# Side-chain substitutions in a minibinder against nicotinamide-nucleotide adenylyltransferase

A site that mixes aromatic rings, charged side chains and exposed loop backbone poses a chemical problem: a binder must cover the greasy surfaces while compensating the polar groups it strips of water. Nicotinamide-nucleotide adenylyltransferase from Nitrososphaeria presented such a site to a 65-residue minibinder. Every structure and effect reported here was computed rather than measured.

Target sequence: MTTSLEAAAMIGRFQPFHLGHLELVRQILNEKEEIIILVGSSQANYTPKNPFTAGERLWMIRDTLIESKIDMSRVFLVNVTDDENNSRWFSNIKSMSPPFKVLYTGNNFVINLLKSETVLIREPKLFQENILKGSVIRKLILENSPKWQELVSKSVRKIFVEINAVERIRNIYQTWTDSPFSGANK

Starting binder: SYLGLSSQQITDLMGIAKGAAYILAAPLEEDVDHEETFEIYSNFDTLYGMLFEIWLYHPEDDDDF

Here is the predicted structure of the unmutated complex.
Amino acid sequence: MTTSLEAAAMIGRFQPFHLGHLELVRQILNEKEEIIILVGSSQANYTPKNPFTAGERLWMIRDTLIESKIDMSRVFLVNVTDDENNSRWFSNIKSMSPPFKVLYTGNNFVINLLKSETVLIREPKLFQENILKGSVIRKLILENSPKWQELVSKSVRKIFVEINAVERIRNIYQTWTDSPFSGANK
Amino acid sequence: SYLGLSSQQITDLMGIAKGAAYILAAPLEEDVDHEETFEIYSNFDTLYGMLFEIWLYHPEDDDDF
Repeated sequence: MTTSLEAAAMIGRFQPFHLGHLELVRQILNEKEEIIILVGSSQANYTPKNPFTAGERLWMIRDTLIESKIDMSRVFLVNVTDDENNSRWFSNIKSMSPPFKVLYTGNNFVINLLKSETVLIREPKLFQENILKGSVIRKLILENSPKWQELVSKSVRKIFVEINAVERIRNIYQTWTDSPFSGANK
Repeated sequence: SYLGLSSQQITDLMGIAKGAAYILAAPLEEDVDHEETFEIYSNFDTLYGMLFEIWLYHPEDDDDF
């Protein structure tokens, strides 16, 4: 792994990092020497859609890739903040990231934003996309279903225990649905 | 989009429903036990919960790739 421009990027919120994300990492590294994992909405945490901090997400990614025997010298992890200005958003990515010529995404907003850029957009081959989603994992947690555990790595499950992730997700949901108007009194 | 609405449009509707429920709850606390007012409050509280579920799982925000 050198100064080559043969890196490809992927982008996601990773709330949490799941086995579908891991499969895409493997797919990219079968085609490219290096991967840049762009952690989107890195400023967002402790909300229903973004329960985990950027640091916790980086931890989940790193430990999952190590567990999966990925050569970490081939991996860049880059935090990306949201920006209401689309031009600033991509400009910030270019400033924060090593160079890349290929971005793996199926997000139509990102595709349309970048259509005038020299970056090649490649749509990923998704694996079990109806099940391997951050929203499905968070929903299963809220439903008290243990099935979410099958959708993430052992490392992510261990981190979940260490940060009390299940309780955090439930408490965030309760806070956002609780008010003076709804209560334990029914 | 879910219900044919964007995530932002659902957020706006959530704000409207919550605001209505909040206004209706205030008179109920001060003075008068109004059965009709409580029913209207309950409808907006329920609407907020339904919109929140739609917002929470909106496909616009779920695509990580």

Initially, the binder's second helix lay against target P48, K49, Y173, W176 and F181, its first helix touched F181, and its acidic tail reached target R13, H21 and K133. Each round was compared with the parent sequence, meaning the best design up to that point, and substitutions were carried forward only when they improved on it.

## Round 1: L56→M

The L56→M variant was predicted to bind about as well as the parent sequence. On the second helix, leucine had packed against target P48 and Y173, whereas methionine retained only P48. A flexible hydrophobic chain appeared to be an adequate substitute, but leucine stayed.

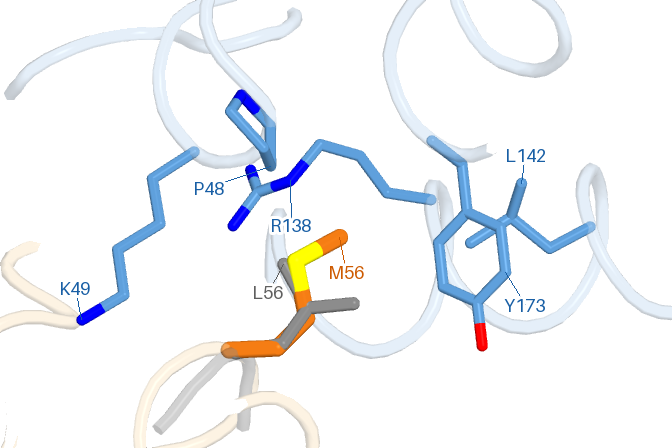
L56→M with target P48, K49 and Y173, showing the old side chain in gray, the new one in orange and target residues in blue. In every panel, a dashed line is a polar contact in that particular model; only those that persist from model to model count as bonds in the text.

## Round 2: A21→L

In silico, A21→L left affinity essentially unaltered. Alanine on the first helix had made no lasting contact, while leucine reached target P180. The added hydrophobic contact brought no evident benefit, and the substitution was set aside.

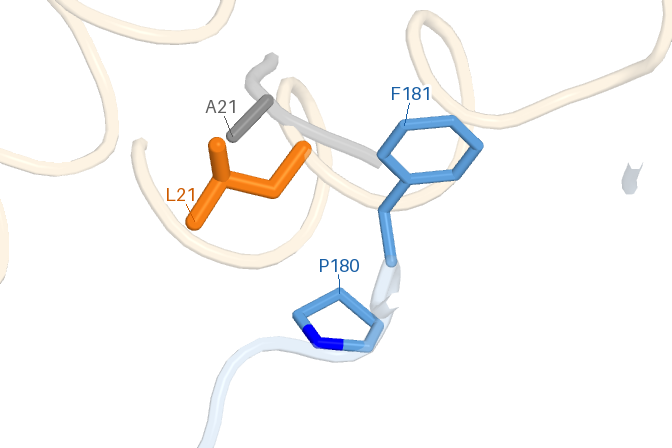
A21→L beside target P180 and F181.

## Round 3: Q9→E

Following Q9→E, predicted affinity was maintained relative to the parent sequence. Neither side chain at this first-helix position engaged the target steadily, which probably explained why the new negative charge mattered so little.

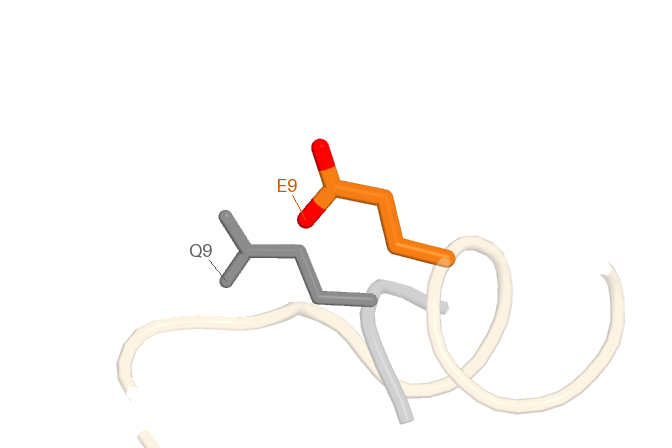
Q9→E, with no target residue near enough to be drawn.

## Round 4: K18→L and E53→W

Against the parent sequence, K18→L with E53→W likely lost on predicted binding. Binder K18, on the first helix, had grazed target W176, D178 and S179, and E53, on the second, had hydrogen-bonded to target Y173. The variant could not be placed reliably on the target, so its contacts offered no explanation.

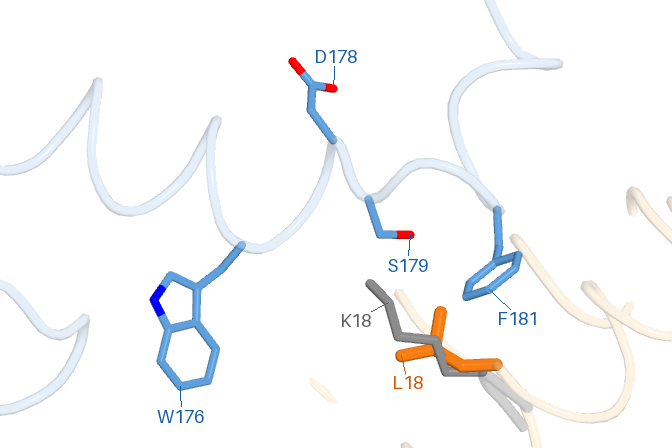
K18→L near target W176, D178 and S179.

## Round 5: F65→H

Consider F65→H, which tended to leave modelled binding alone. The binder's terminal phenylalanine had rested against target H21, L24, P124 and L126, with backbone hydrogen bonds to G106 and N107. Histidine packed only against N107. That so much contact could go with so little effect suggested that the tip of the tail contributed little in this design.

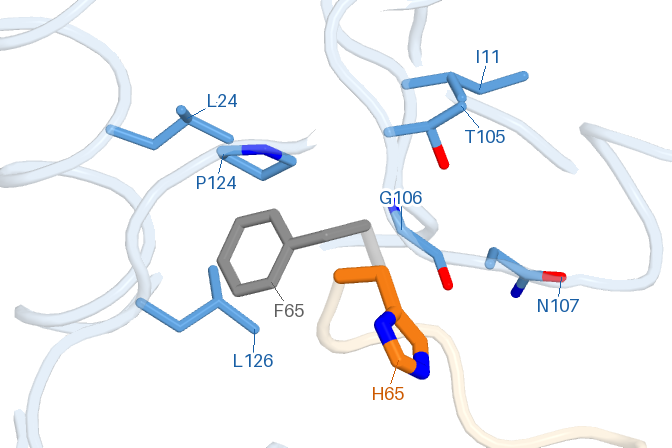
F65→H among target L24, G106, N107, P124 and L126.

## Round 6: V32→P

The V32→P variant was predicted to bind far better and became the parent sequence. In the loop between the helices, valine had lacked a steady contact, and proline only brushed target F181. Nearby, however, binder A21 now packed against target P180, and binder L28 and E29 against F181. Proline restricts backbone rotation, so it may have shaped the loop in a way that seated the first helix on these rings.

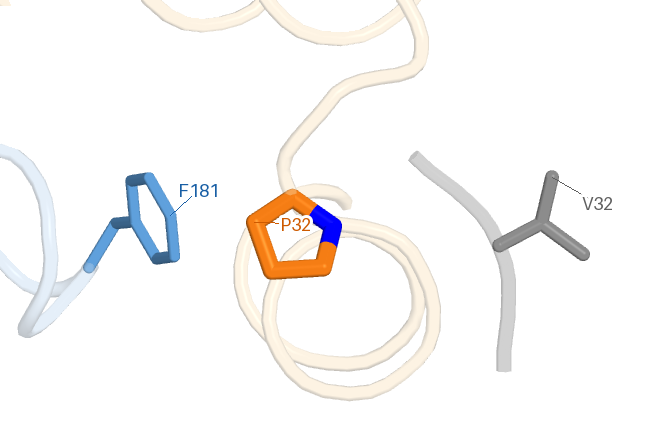
V32→P near target F181, with the old binder laid onto the new pose.

## Round 7: E29→D and L56→M

In silico, E29→D with L56→M lowered affinity. Binder E29, on the first helix, had packed against target F181 and hydrogen-bonded to S182; the shorter aspartate scarcely reached F181. Methionine again kept target P48 and lost Y173. Its earlier neutrality cast suspicion on the aspartate, although that comparison had used a different parent sequence.

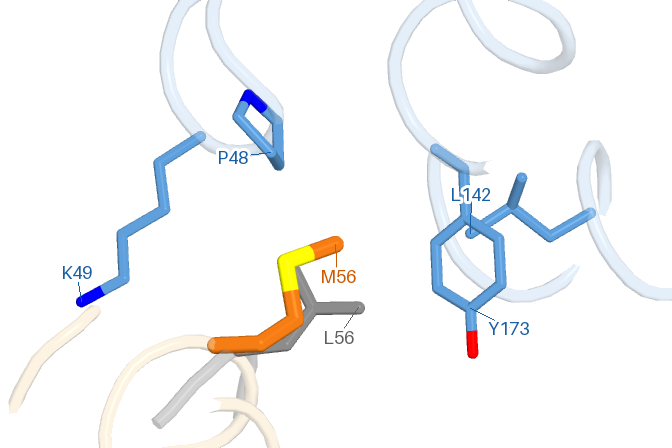
L56→M beside target P48, K49, L142 and Y173.

## Round 8: T11→Y

Following T11→Y, computed affinity increased, and the substitution was carried forward. Threonine on the first helix had made no persistent contact, but tyrosine reached target W176. Binder M14 also gained packing against that tryptophan, while binder Y48 lost it. The larger aromatic side chain plausibly covered a part of the broad indole ring that threonine could not reach.

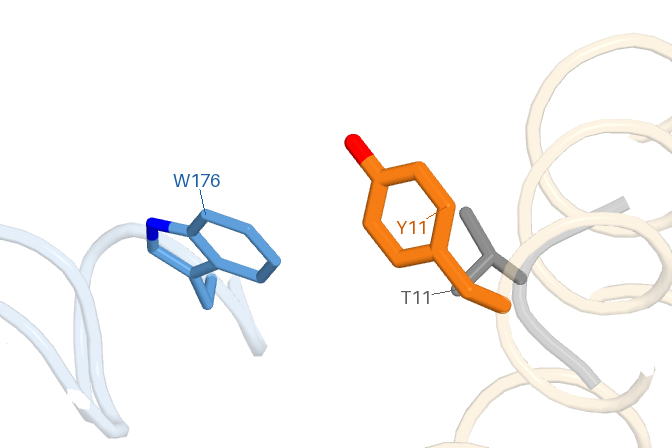
T11→Y beside target W176.

## Round 9: D45→T and L56→N

Against the parent sequence, D45→T with L56→N lost heavily on predicted binding. On the second helix, D45 had hydrogen-bonded to target S179, whereas threonine merely skimmed P180. Asparagine replaced leucine's packing against target P48 and Y173 with glancing contacts to P48, K49 and R138. A polar amide probably suited this hydrophobic patch poorly, but the missing hydrogen bond could also have contributed.

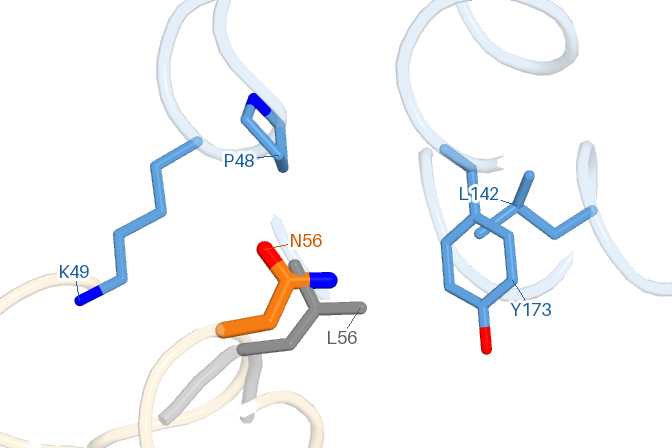
L56→N with target P48, K49, L142 and Y173.

## Round 10: K18→W and E53→F

Consider K18→W with E53→F, a pair that tended to worsen modelled binding. Binder K18 had by now formed a hydrogen bond to the backbone of target D178, which tryptophan exchanged for packing against P180. Phenylalanine lost glutamate's bond to target Y173 and found no stable replacement. Hydrophobic bulk apparently failed to compensate for the polar interactions.

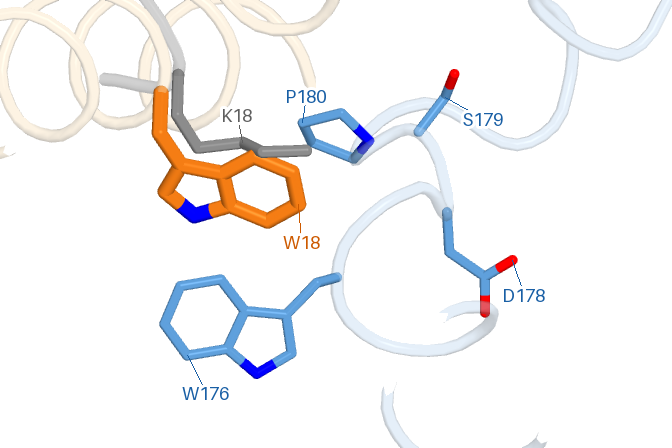
K18→W near target W176, D178, S179 and P180.

## Round 11: E29→I and P32→W

The variant carrying E29→I and P32→W was expected to bind worse. Isoleucine lost the hydrogen bonds to target S182 and most of the contact with F181. Tryptophan reached target K186, but binder A21 no longer packed against P180. Removing proline may have relaxed the loop, though its effect could not be separated from that of the isoleucine.

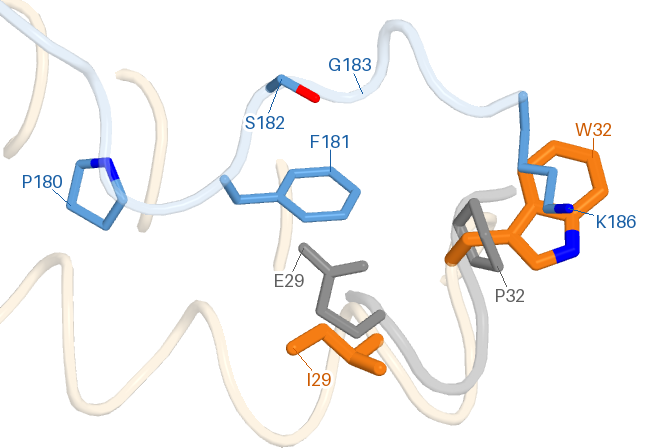
E29→I and P32→W with target P180, F181, S182 and K186.

## Round 12: T37→I and G49→K

In silico, T37→I with G49→K raised affinity, and both second-helix substitutions entered the parent sequence. Position 37 had no steady target contact before or after. Where glycine had also had none, the binder's new K49 hydrogen-bonded to target S179. Elsewhere, binder D64 gained a bond to the backbone of target R13, and binder E29 lost its bonds to S182. Both the new bonds and a helix steadied by replacing glycine were plausible causes, but neither substitution was tested alone.

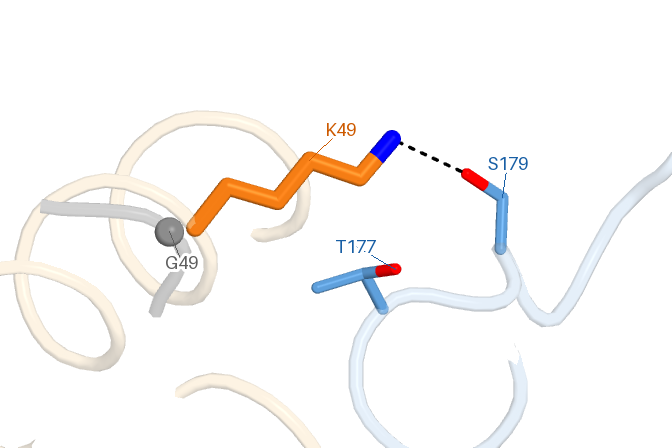
G49→K beside target T177 and S179.

## Round 13: K18→V and K49→Q

Following K18→V and K49→Q in the binder, predicted affinity decreased sharply. Valine traded the bond to target D178 for packing against P180, and glutamine bonded to the backbone of target T177 in place of S179. Binder A25 also lost its packing against P180, as did L28 and E29 against F181. One or both lysines may therefore have helped hold this target loop against the first helix.

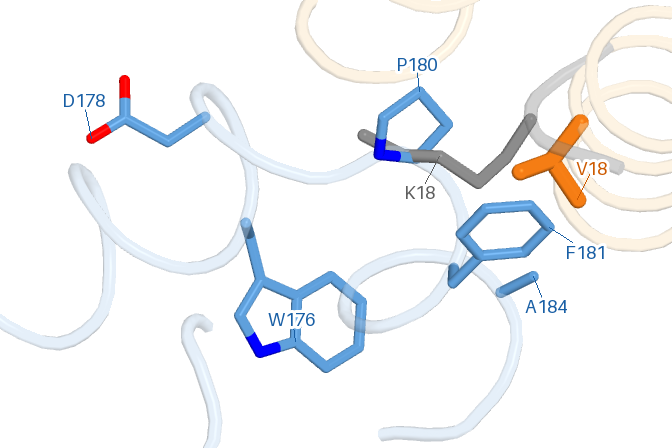
K18→V near target W176, D178, P180 and F181.

## Round 14: A21→S

Against the parent sequence, A21→S likely tied on computed binding. Alanine had packed against target P180, which serine touched only lightly. Together with the earlier leucine variant, this suggested a position tolerant of changes in size and polarity. Alanine was retained.

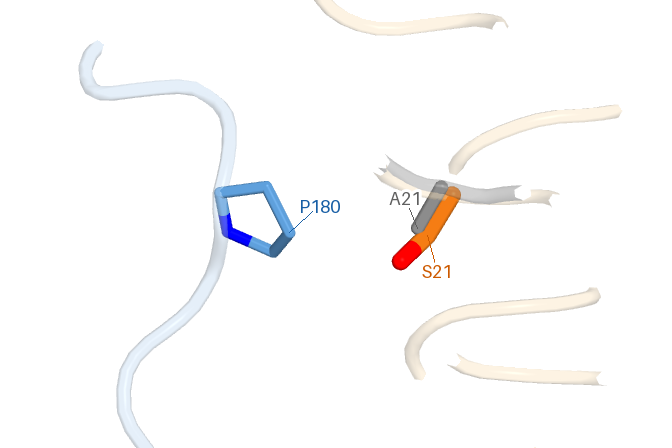
A21→S beside target P180.

## Round 15: F52→W

Consider F52→W, which greatly worsened modelled binding. Both rings, projecting from the second helix, packed against target P48, Y173, W176 and T177. Elsewhere, binder E29 regained its bonds to target S182, and D64 lost its bond to target R13. These contacts did not readily explain so large a loss. One possibility was that the larger indole fitted badly in a space suited to phenylalanine.

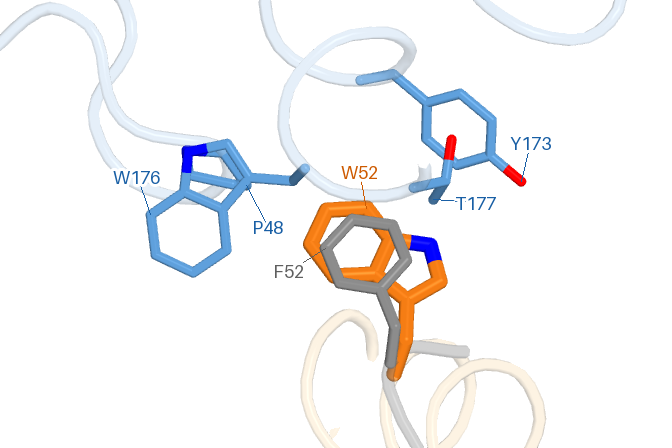
F52→W among target P48, Y173, W176 and T177.

## Round 16: W55→D and L56→R

The variant with W55→D and L56→R was predicted to bind far worse. On the second helix, W55 had covered target P48, K49 and W176. Aspartate kept only K49, adding a salt bridge to it, while arginine kept target Y173 but lost P48. Binder Y11 also lost its packing against W176. The new ion pair seemed a poor return for placing two charges on a largely hydrophobic surface.

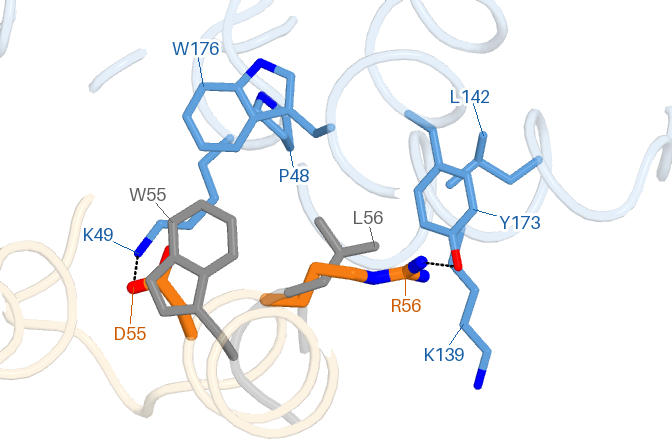
W55→D and L56→R with target P48, K49, Y173 and W176.

## Round 17: Y41→L and Y57→E

In silico, Y41→L with Y57→E lowered affinity. On the second helix, Y41 had packed against target P180 and F181 and hydrogen-bonded to the F181 backbone. Leucine, lacking both ring and hydroxyl, retained only the F181 packing, and binder A25 and E29 lost their hold on that loop. At position 57, a salt bridge replaced packing against target K139. The loosened loop contacts offered a plausible, though unisolated, cause.

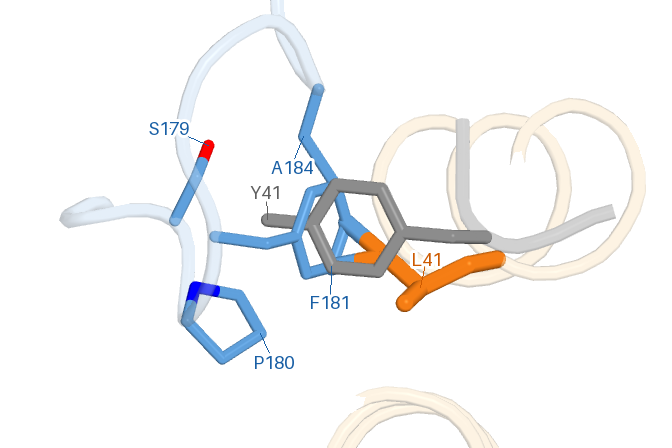
Y41→L near target S179, P180, F181 and A184.

## Round 18: E29→Q and F52→V

Following E29→Q and F52→V, computed affinity decreased relative to the parent sequence. Glutamine preserved the packing against target F181. Valine, however, lost target P48, Y173 and W176 and hardly reached T177. An underfilled space at position 52 was the likelier explanation, although the lost charge at position 29 could not be excluded.

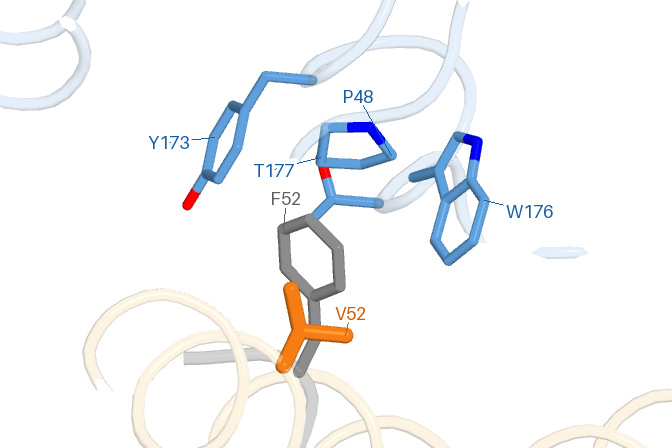
F52→V among target P48, Y173, W176 and T177.

## The design with T11→Y, V32→P, T37→I and G49→K

The best design in the series carried these four substitutions. It was predicted to bind far better than the starting binder, and its interface was modelled with confidence.

Final binder: SYLGLSSQQIYDLMGIAKGAAYILAAPLEEDPDHEEIFEIYSNFDTLYKMLFEIWLYHPEDDDDF

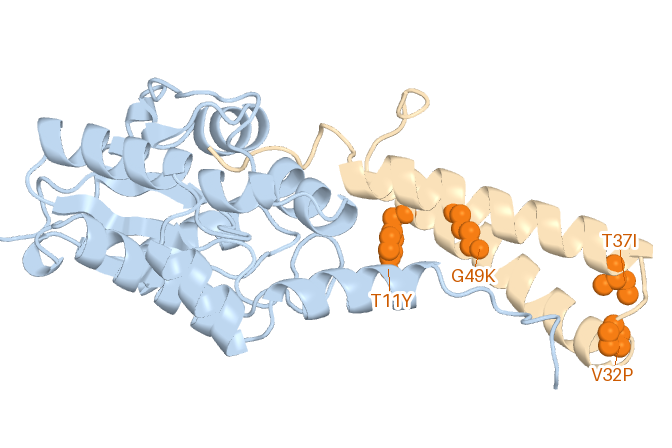
The whole final complex, with the target in pale blue, the binder in pale orange and side chains that differ from the start as orange spheres.

## What the predictions favored

Against target P48, Y173 and W176, the predictions favored a hydrophobic binder face: phenylalanine at 52, tryptophan at 55 and leucine at 56, where methionine was tolerated on its own. Tyrosine at 11 extended the cover over W176. Around target P180 and F181, they favored proline at binder position 32, with A25, L28, E29 and Y41 supplying the packing.

Along the polar edges, the preferred design offered hydrogen bonds from binder K18 to the target D178 backbone, from binder D45 and K49 to target S179, and from binder E53 to target Y173. Support for these residues, as for Y41 and W55, came from paired substitutions and was less certain for each individually. Binder positions 9, 21 and 65 tolerated the changes tried.

The predictions disfavored enlarging F52 to tryptophan, and also combinations that shrank it to valine, put polar or charged side chains at 55 and 56, or replaced the hydrogen-bonding residues with hydrophobic ones. An extra contact or salt bridge did not by itself ensure stronger predicted binding.